Designing a minibinder against a TonB C-terminal domain

A proline set within a β-strand was the most distinctive residue of this site on a TonB C-terminal domain-containing protein from Gemmatimonadaceae. An alanine-rich helix and a loop completed the surface offered to an 80-residue helical binder. All structures and outcomes here were computed, with predicted complexes judged at their interface, and none was measured.

Target sequence: MHTSSDRRFRRLSTAAAAVAFALCAAPRLVAAQEAVYGGEDLTSPPKLVSAAAAARLVARSFPEEMRKAGTGGTVQLQFVIGKDGKVEPSSIEVVQAPAPALGDAAKTVAEKMQFVPGKKDGSAVRARVQLPIVYKP

Starting binder: SEEDRRLFRDLFTEGFRAILRRAREEPGKRREYRAQLRWFFYLFPDPDPEMAREIAESLPPEDRRVFRRAYRRRLRRLAA

Predicted complex (target, then binder):
Amino acid sequence: MHTSSDRRFRRLSTAAAAVAFALCAAPRLVAAQEAVYGGEDLTSPPKLVSAAAAARLVARSFPEEMRKAGTGGTVQLQFVIGKDGKVEPSSIEVVQAPAPALGDAAKTVAEKMQFVPGKKDGSAVRARVQLPIVYKP
Amino acid sequence: SEEDRRLFRDLFTEGFRAILRRAREEPGKRREYRAQLRWFFYLFPDPDPEMAREIAESLPPEDRRVFRRAYRRRLRRLAA
């Protein structure tokens, strides 16, 4: 009685797993149009255009109620800096945050940061970096 | 401006310390954090010598040594 249902259920589970695998693979295909480099592969690393401008972005992004409540800490971000020195918005990941609101604030900072792009052998390349954003109430 | 200098110093100092803290907390990833620390130094425009001294003085002695080594290495690369 259950044998036929079990086979259909197992096939549905297999098909769901195949769909999930295909979805995971599809982002890789889109992102692979150009390689992304780590720091060890670069001859010239990316550099903030203006550290003061970045610091002002961080300060202004601090949610007011959290700052007044004394709730801060470090958000660890990971993102890709494109060949034009801009952060690729879809690449921004919050690796760790003390609270979701601080993670969200830090992402808005990353979206607005500007860099001198990283270079490999004289050519601008896409570079992945990790950057801690510290919120001090 | 004076406020811009303070914001830069604080951003750099706290980021630097956060990387070192993570390296101590996750010894299995120490190589990765050393690489991150090296590139962290390049992500910022060069602190002038007075700013570099202020940053170093704000750090515990152990972290201060790491900062001074990285800063001197940075200066040597700029001179080349």
């Amino acid at each position: 009685m259950h044998t036929s249902s079990d086979r259909r259920f197992r096939r549905l589970s297999t098909a769901a797993a195949a769909v999930a695998f295909a979805l995971c693979a599809a982002p890789r295909l889109v992102a692979a149009q150009e390689a992304v480099y780590g720091g060890e592969d670069l001859t010239s690393p990316p550099k903030l255009v203006s550290a003061a401008a970045a610091a002002r972005l961080v300060a202004r992004s601090f949610p007011e109620e959290m700052r007044k409540a004394g709730t801060g800490g470090t958000v660890q971000l990971q993102f890709v800096i494109g060949k034009d020195g801009k952060v690729e918005p879809s690449s921004i990941e919050v690796v760790q945050a003390p609270a979701p609101a601080l993670g969200d604030a830090a992402k808005t900072v990353a979206e607005k940061m500007q860099f001198v792009p990283g270079k490999k052998d004289g050519s601008a390349v896409r570079a992945r970096v990790q950057l801690p954003i510290v919120y001090k109430p | 401006s004076e406020e811009d200098r303070r914001l830069f110093r604080d951003l750099f100092t706290e980021g630097f310390r956060a990387i070192l803290r993570r390296a101590r907390e996750e010894p299995g990833k120490r190589r990765e954090y050393r690489a991150q620390l090296r590139w962290f130094f390049y992500l910022f425009p060069d602190p002038d010598p007075e700013m570099a001294r202020e940053i170093a003085e704000s750090l515990p002695p152990e972290d201060r040594r790491v900062f001074r080594r990285a800063y001197r290495r940075r200066l040597r690369r700029l001179a080349a």

Each candidate was made from the incumbent, the best design up to that point, and compared with it. All replacements were in the binder.

The first candidate, p.Arg22Trp, replaced a helix 1 arginine that grazed target Gln76 and Gln96. Predicted binding was essentially unchanged, and the starting design stayed. The indole lay against target Gln76 and Pro132, but that contact brought no evident gain.

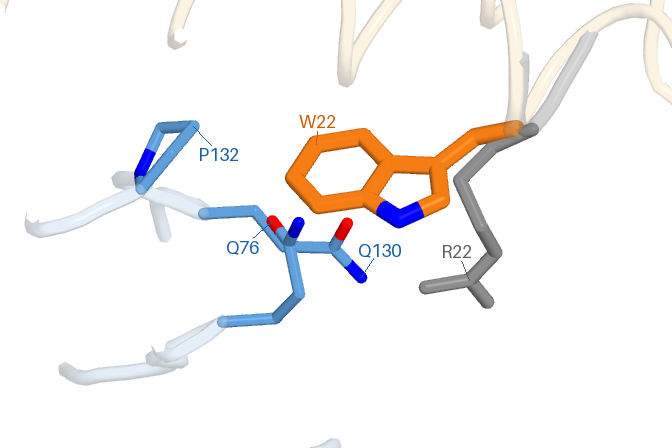
Binder p.Arg22Trp near target Gln76, Gln130 and Pro132, with the old side chain gray, the new one orange and target residues blue. Here and below, any dashes link polar atoms that lie close in one sampled model; only those that persist from model to model count as bonds in the text.

In p.Glu14Asn, the helix 1 glutamate had rested against target Val134 and Lys136. The replacement was computed to be favorable and became the incumbent. Asparagine kept only the Val134 contact, while binder Leu7 and Leu11 reached target Ala52 and Ala51, respectively. A shorter, neutral side chain may have let the helix settle, though dropping an acid beside a lysine was not an obvious gain.

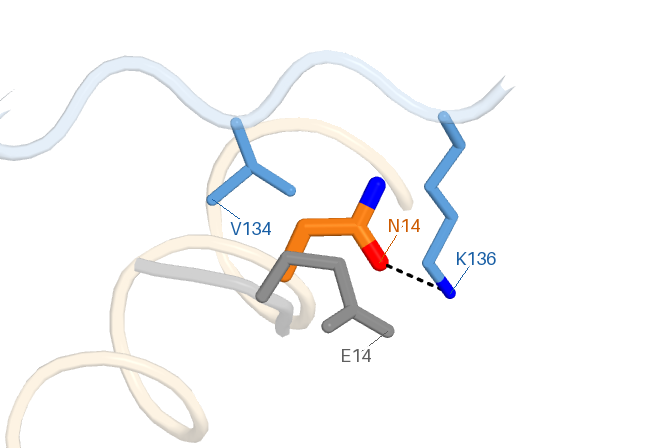
Binder p.Glu14Asn with target Val134 and Lys136.

Leucine in helix 1 covered target Ala51, Ala54 and Ala55 before p.Leu11Val. This candidate was predicted to weaken binding and was dropped. Of those alanines, valine reached only Ala55, and binder Gln36 lost target Gln130. Alanines project very little, so the binder probably had to supply the reach.

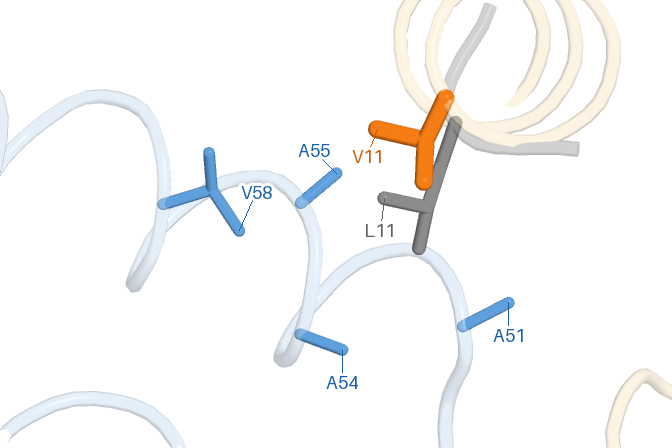
Binder p.Leu11Val with target Ala51, Ala54, Ala55 and Val58.

The replacement p.Leu43Phe altered a helix 2 residue that touched target Pro46 and Phe115 and shared a backbone hydrogen bond with target Leu48. The calculation disfavored it, so leucine stayed. The ring kept Pro46 and the hydrogen bond but traded Phe115 for target Val129 and Leu131, and helix 1 lost contacts with the target's alanines. In these surroundings, the extra bulk may have disturbed the fit.

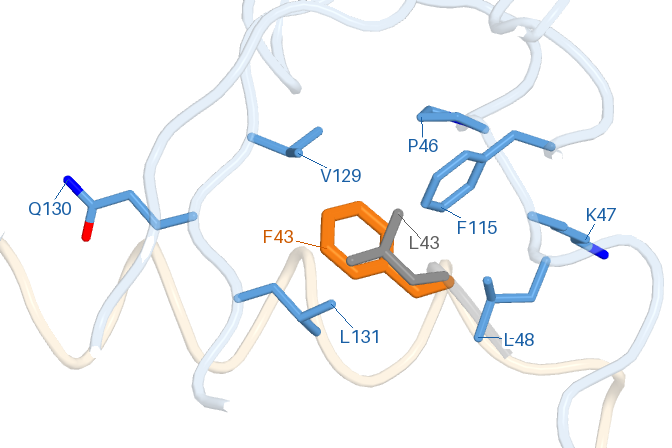
Binder p.Leu43Phe among target Pro46, Leu48, Phe115, Val129 and Leu131.

Next, p.Phe8Val changed a helix 1 ring that leaned on target Ala51. It was predicted to strengthen binding and was carried forward. Valine touched both Ala51 and Ala52, although binder Leu7 and Leu11 gave up some alanine contacts. A compact side chain perhaps sat more easily against this flat stretch of the target helix.

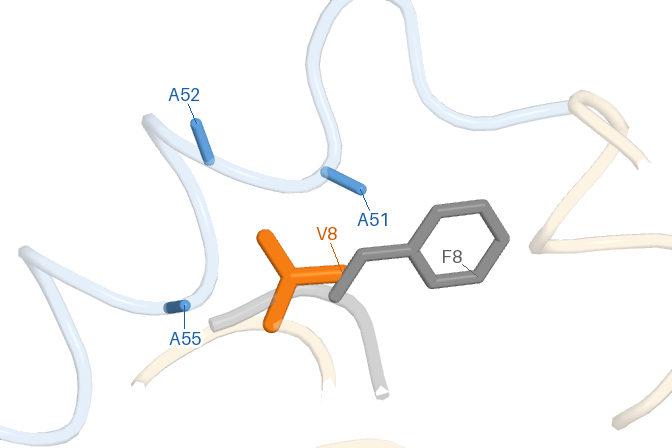
Binder p.Phe8Val with target Ala51, Ala52 and Ala55.

With p.Gln36Ile, the residue replaced was a helix 2 glutamine hydrogen-bonded to target Gln76. The result was computed to be unfavorable, and glutamine was retained. Isoleucine only brushed target Gln130; binder Arg22 also lost its hydrogen bond to target Gln96, and binder Phe40 left target Pro132. A branched hydrocarbon likely suited this glutamine-rich patch poorly.

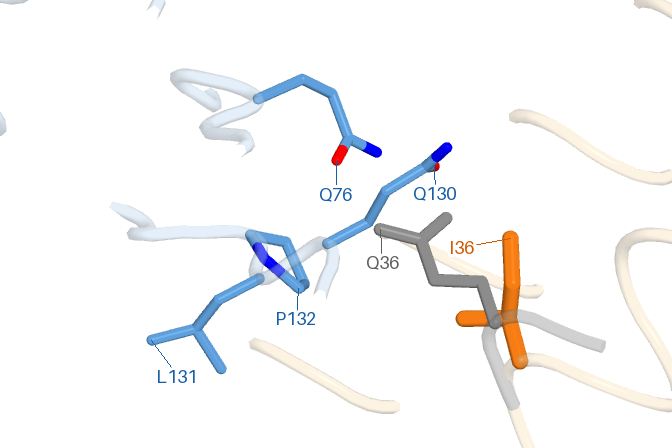
Binder p.Gln36Ile with target Gln76, Gln130, Leu131 and Pro132.

The loop proline replaced in p.Pro45Tyr made only glancing contact with target Leu48. The calculation was indifferent, leaving the incumbent in place. Tyrosine found no lasting partner, and a new salt bridge between binder Asp46 and target Lys47 gave no net benefit.

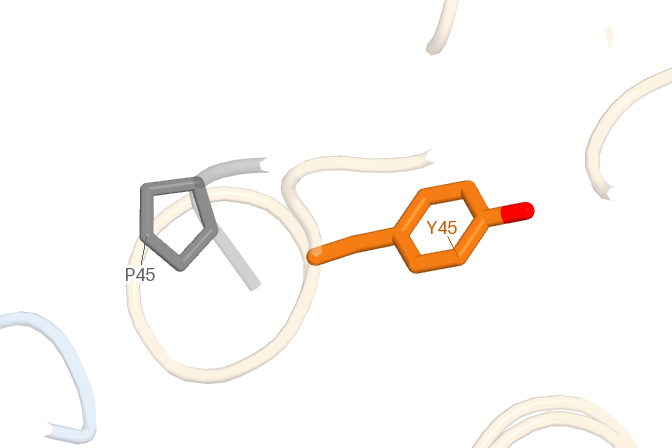
Binder p.Pro45Tyr, with no target residue close enough to be drawn.

One candidate combined p.Asp4Leu, p.Leu7Tyr and p.Ala18Lys in helix 1. The aspartate had touched target Ala52 and formed a salt bridge with target Arg56, the leucine had lain along Arg56, and the alanine had met target Thr74. The set was strongly disfavored by the calculation and discarded. The binder could not be placed reliably, so its contacts could not be read. Losing the charge pair may have mattered, but no single replacement could be blamed.

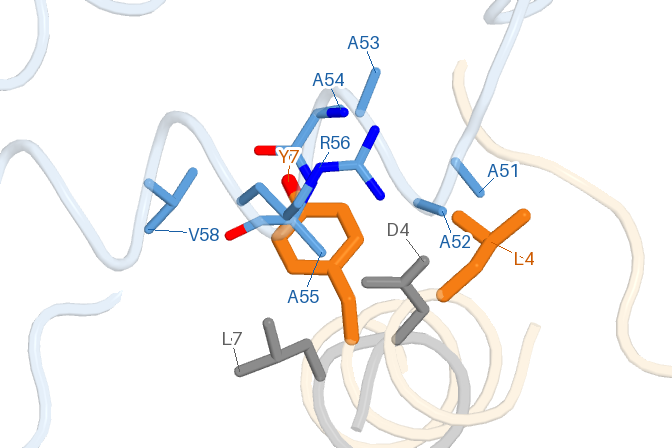
Binder p.Asp4Leu and p.Leu7Tyr overlaid on the earlier pose, beside target Ala52, Ala55 and Arg56.

In helix 2, p.Trp39Ser removed an indole that contacted target Gly39 and Val129. Predicted binding stayed about level, and the candidate was not adopted. Serine merely skimmed Gly39, suggesting that the large ring had contributed little.

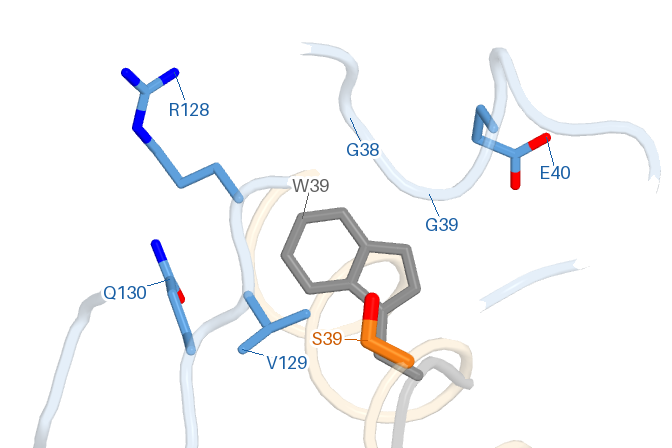
Binder p.Trp39Ser with target Gly39, Arg128, Val129 and Gln130.

The helix 2 tyrosine replaced in p.Tyr42Ile sat against target Pro45. Binding was predicted to weaken, and the incumbent stood. Isoleucine met target Pro46 instead, while binder Leu11 lost target Ala54. Its β-branched shape, or the move away from Pro45, may have been the cost.

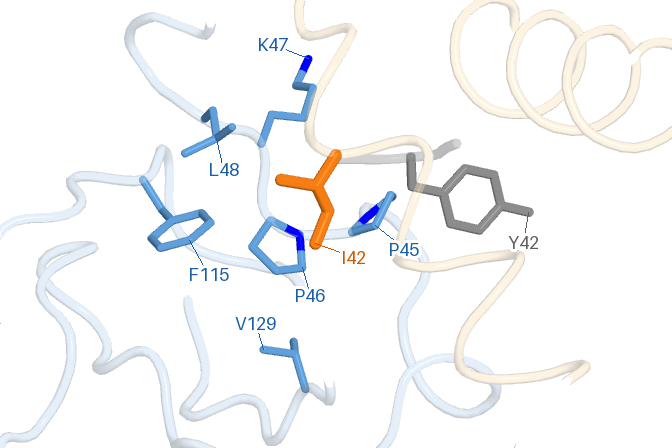
Binder p.Tyr42Ile with target Pro45, Pro46 and Lys47.

Another candidate joined p.Asp4Asn, p.Leu7Phe and p.Leu11Val. The original residues had held the target helix, aspartate at Ala52 and Arg56, the first leucine at Arg56, and the second at Ala54 and Ala55. The combination was computed to be highly unfavorable and was rejected. The binder shifted: its Asn4 had no stable partner, Phe7 moved to target Ala55, and Val11 only grazed target Pro132 and Val134. Binder Val8 and Ile19 lost their contacts, despite gains elsewhere that included a salt bridge from binder Asp10 to target Lys136. Helix 1 had apparently lost its anchorage, though only the valine had been tested alone.

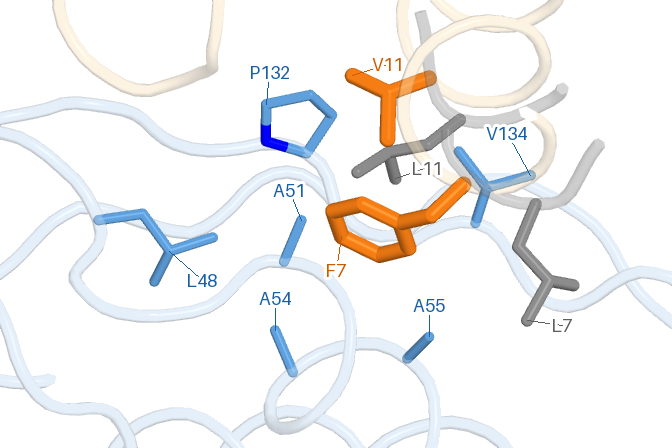
Binder p.Leu7Phe and p.Leu11Val with target Ala51, Ala54, Ala55, Pro132 and Val134.

The replacement p.Tyr42Phe took the hydroxyl off the ring lying against target Pro45. It was computed to be neutral and was not kept. Phenylalanine made the same contact, so the hydroxyl seemed dispensable.

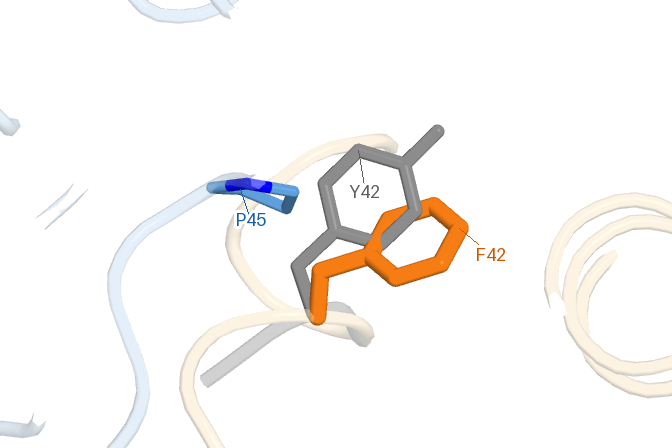
Binder p.Tyr42Phe with target Pro45.

Conversely, p.Phe40Tyr added a hydroxyl to the helix 2 ring covering target Leu131 and Pro132. Predicted binding hardly moved, and phenylalanine remained. Tyrosine kept both partners, and binder Trp39 gained target Leu42. Either aromatic ring appeared to suit this nonpolar spot.

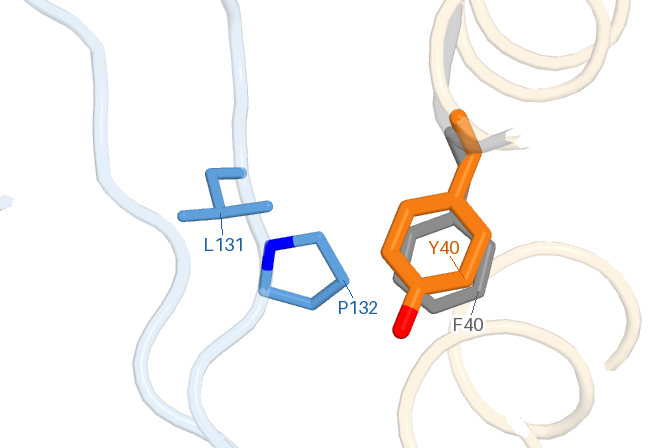
Binder p.Phe40Tyr with target Leu131 and Pro132.

Target Pro132 was also the partner of the helix 1 isoleucine shortened by p.Ile19Val. The calculation showed no clear preference, so the incumbent stayed. Valine still reached the proline. Binder Arg22 and Gln36 lost their hydrogen bonds and Phe40 lost the proline, perhaps offset by new contacts from binder Ala18, Trp39 and Phe44.

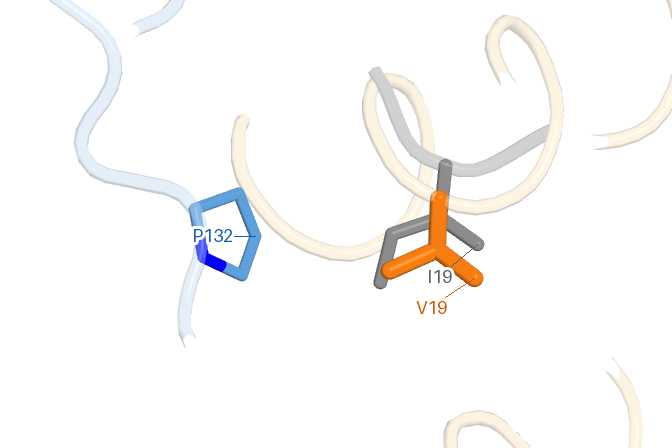
Binder p.Ile19Val with target Pro132.

In p.Tyr42Asp, an acid replaced the ring beside target Pro45. This was favored by the calculation and became the incumbent. Aspartate kept the Pro45 contact and formed no new salt bridge, so the contacts did not explain the gain.

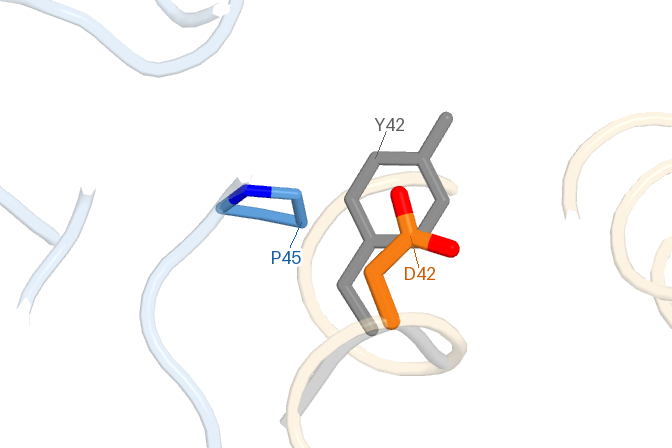
Binder p.Tyr42Asp with target Pro45.

The replacements p.Trp39Gln, p.Leu43Phe and p.Pro45Ser came together. In the incumbent, the tryptophan touched target Pro46 and Val129, the leucine met target Leu48 and Phe115, and the proline lay against target Leu48 and Ala51. The trio was predicted to strengthen binding and was kept. Glutamine retained Val129 and hydrogen-bonded to the backbone of target Gln130, which binder Gln36 now touched. Phenylalanine preserved the backbone bond to Leu48 and nestled among target Pro46, Leu48, Phe115, Val129 and Leu131, while serine only brushed target Lys47 and Leu48. Removing the indole may have made room for a ring disfavored earlier, but the background had also changed and no replacement could take sole credit.

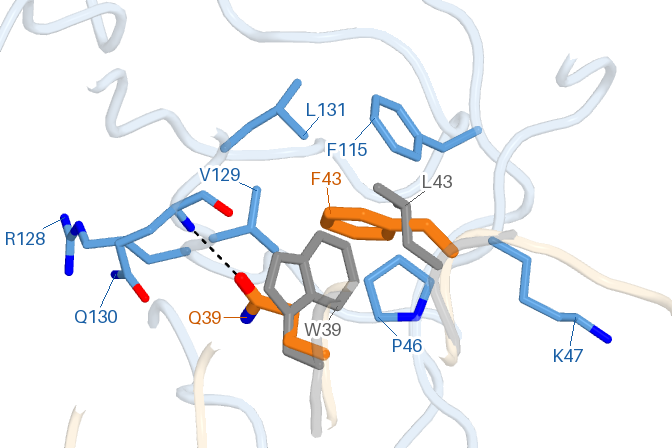
Binder p.Trp39Gln and p.Leu43Phe with target Pro46, Phe115, Val129, Gln130 and Leu131.

That candidate was the overall best, carrying p.Phe8Val, p.Glu14Asn, p.Trp39Gln, p.Tyr42Asp, p.Leu43Phe and p.Pro45Ser. The calculation favored it over the start by a wide margin and modelled its interface with confidence.

Final binder: SEEDRRLVRDLFTNGFRAILRRAREEPGKRREYRAQLRQFFDFFSDPDPEMAREIAESLPPEDRRVFRRAYRRRLRRLAA

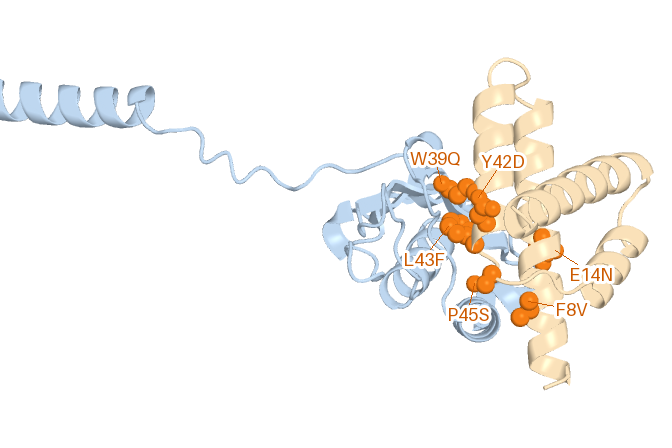
The final complex, with the target pale blue, the binder pale orange and side chains differing from the start as orange spheres.

Against the target helix, the predictions favored a compact valine at binder position 8 and the reach of leucine at 11, with Asp4 and Leu7 left beside target Arg56. Along the strands, they favored asparagine over glutamate at 14 and glutamine over isoleucine at 36, and accepted isoleucine or valine at 19 and phenylalanine or tyrosine at 40 against target Pro132. At the target loop, they favored aspartate at 42 and a hydrophobic residue at 43 with its backbone bonded to target Leu48, phenylalanine being preferred only in the design that also had Gln39 and Ser45. The things to avoid were shortening binder Leu11, isoleucine at 36 or 42, and combined replacements that disturbed binder Asp4 and Leu7.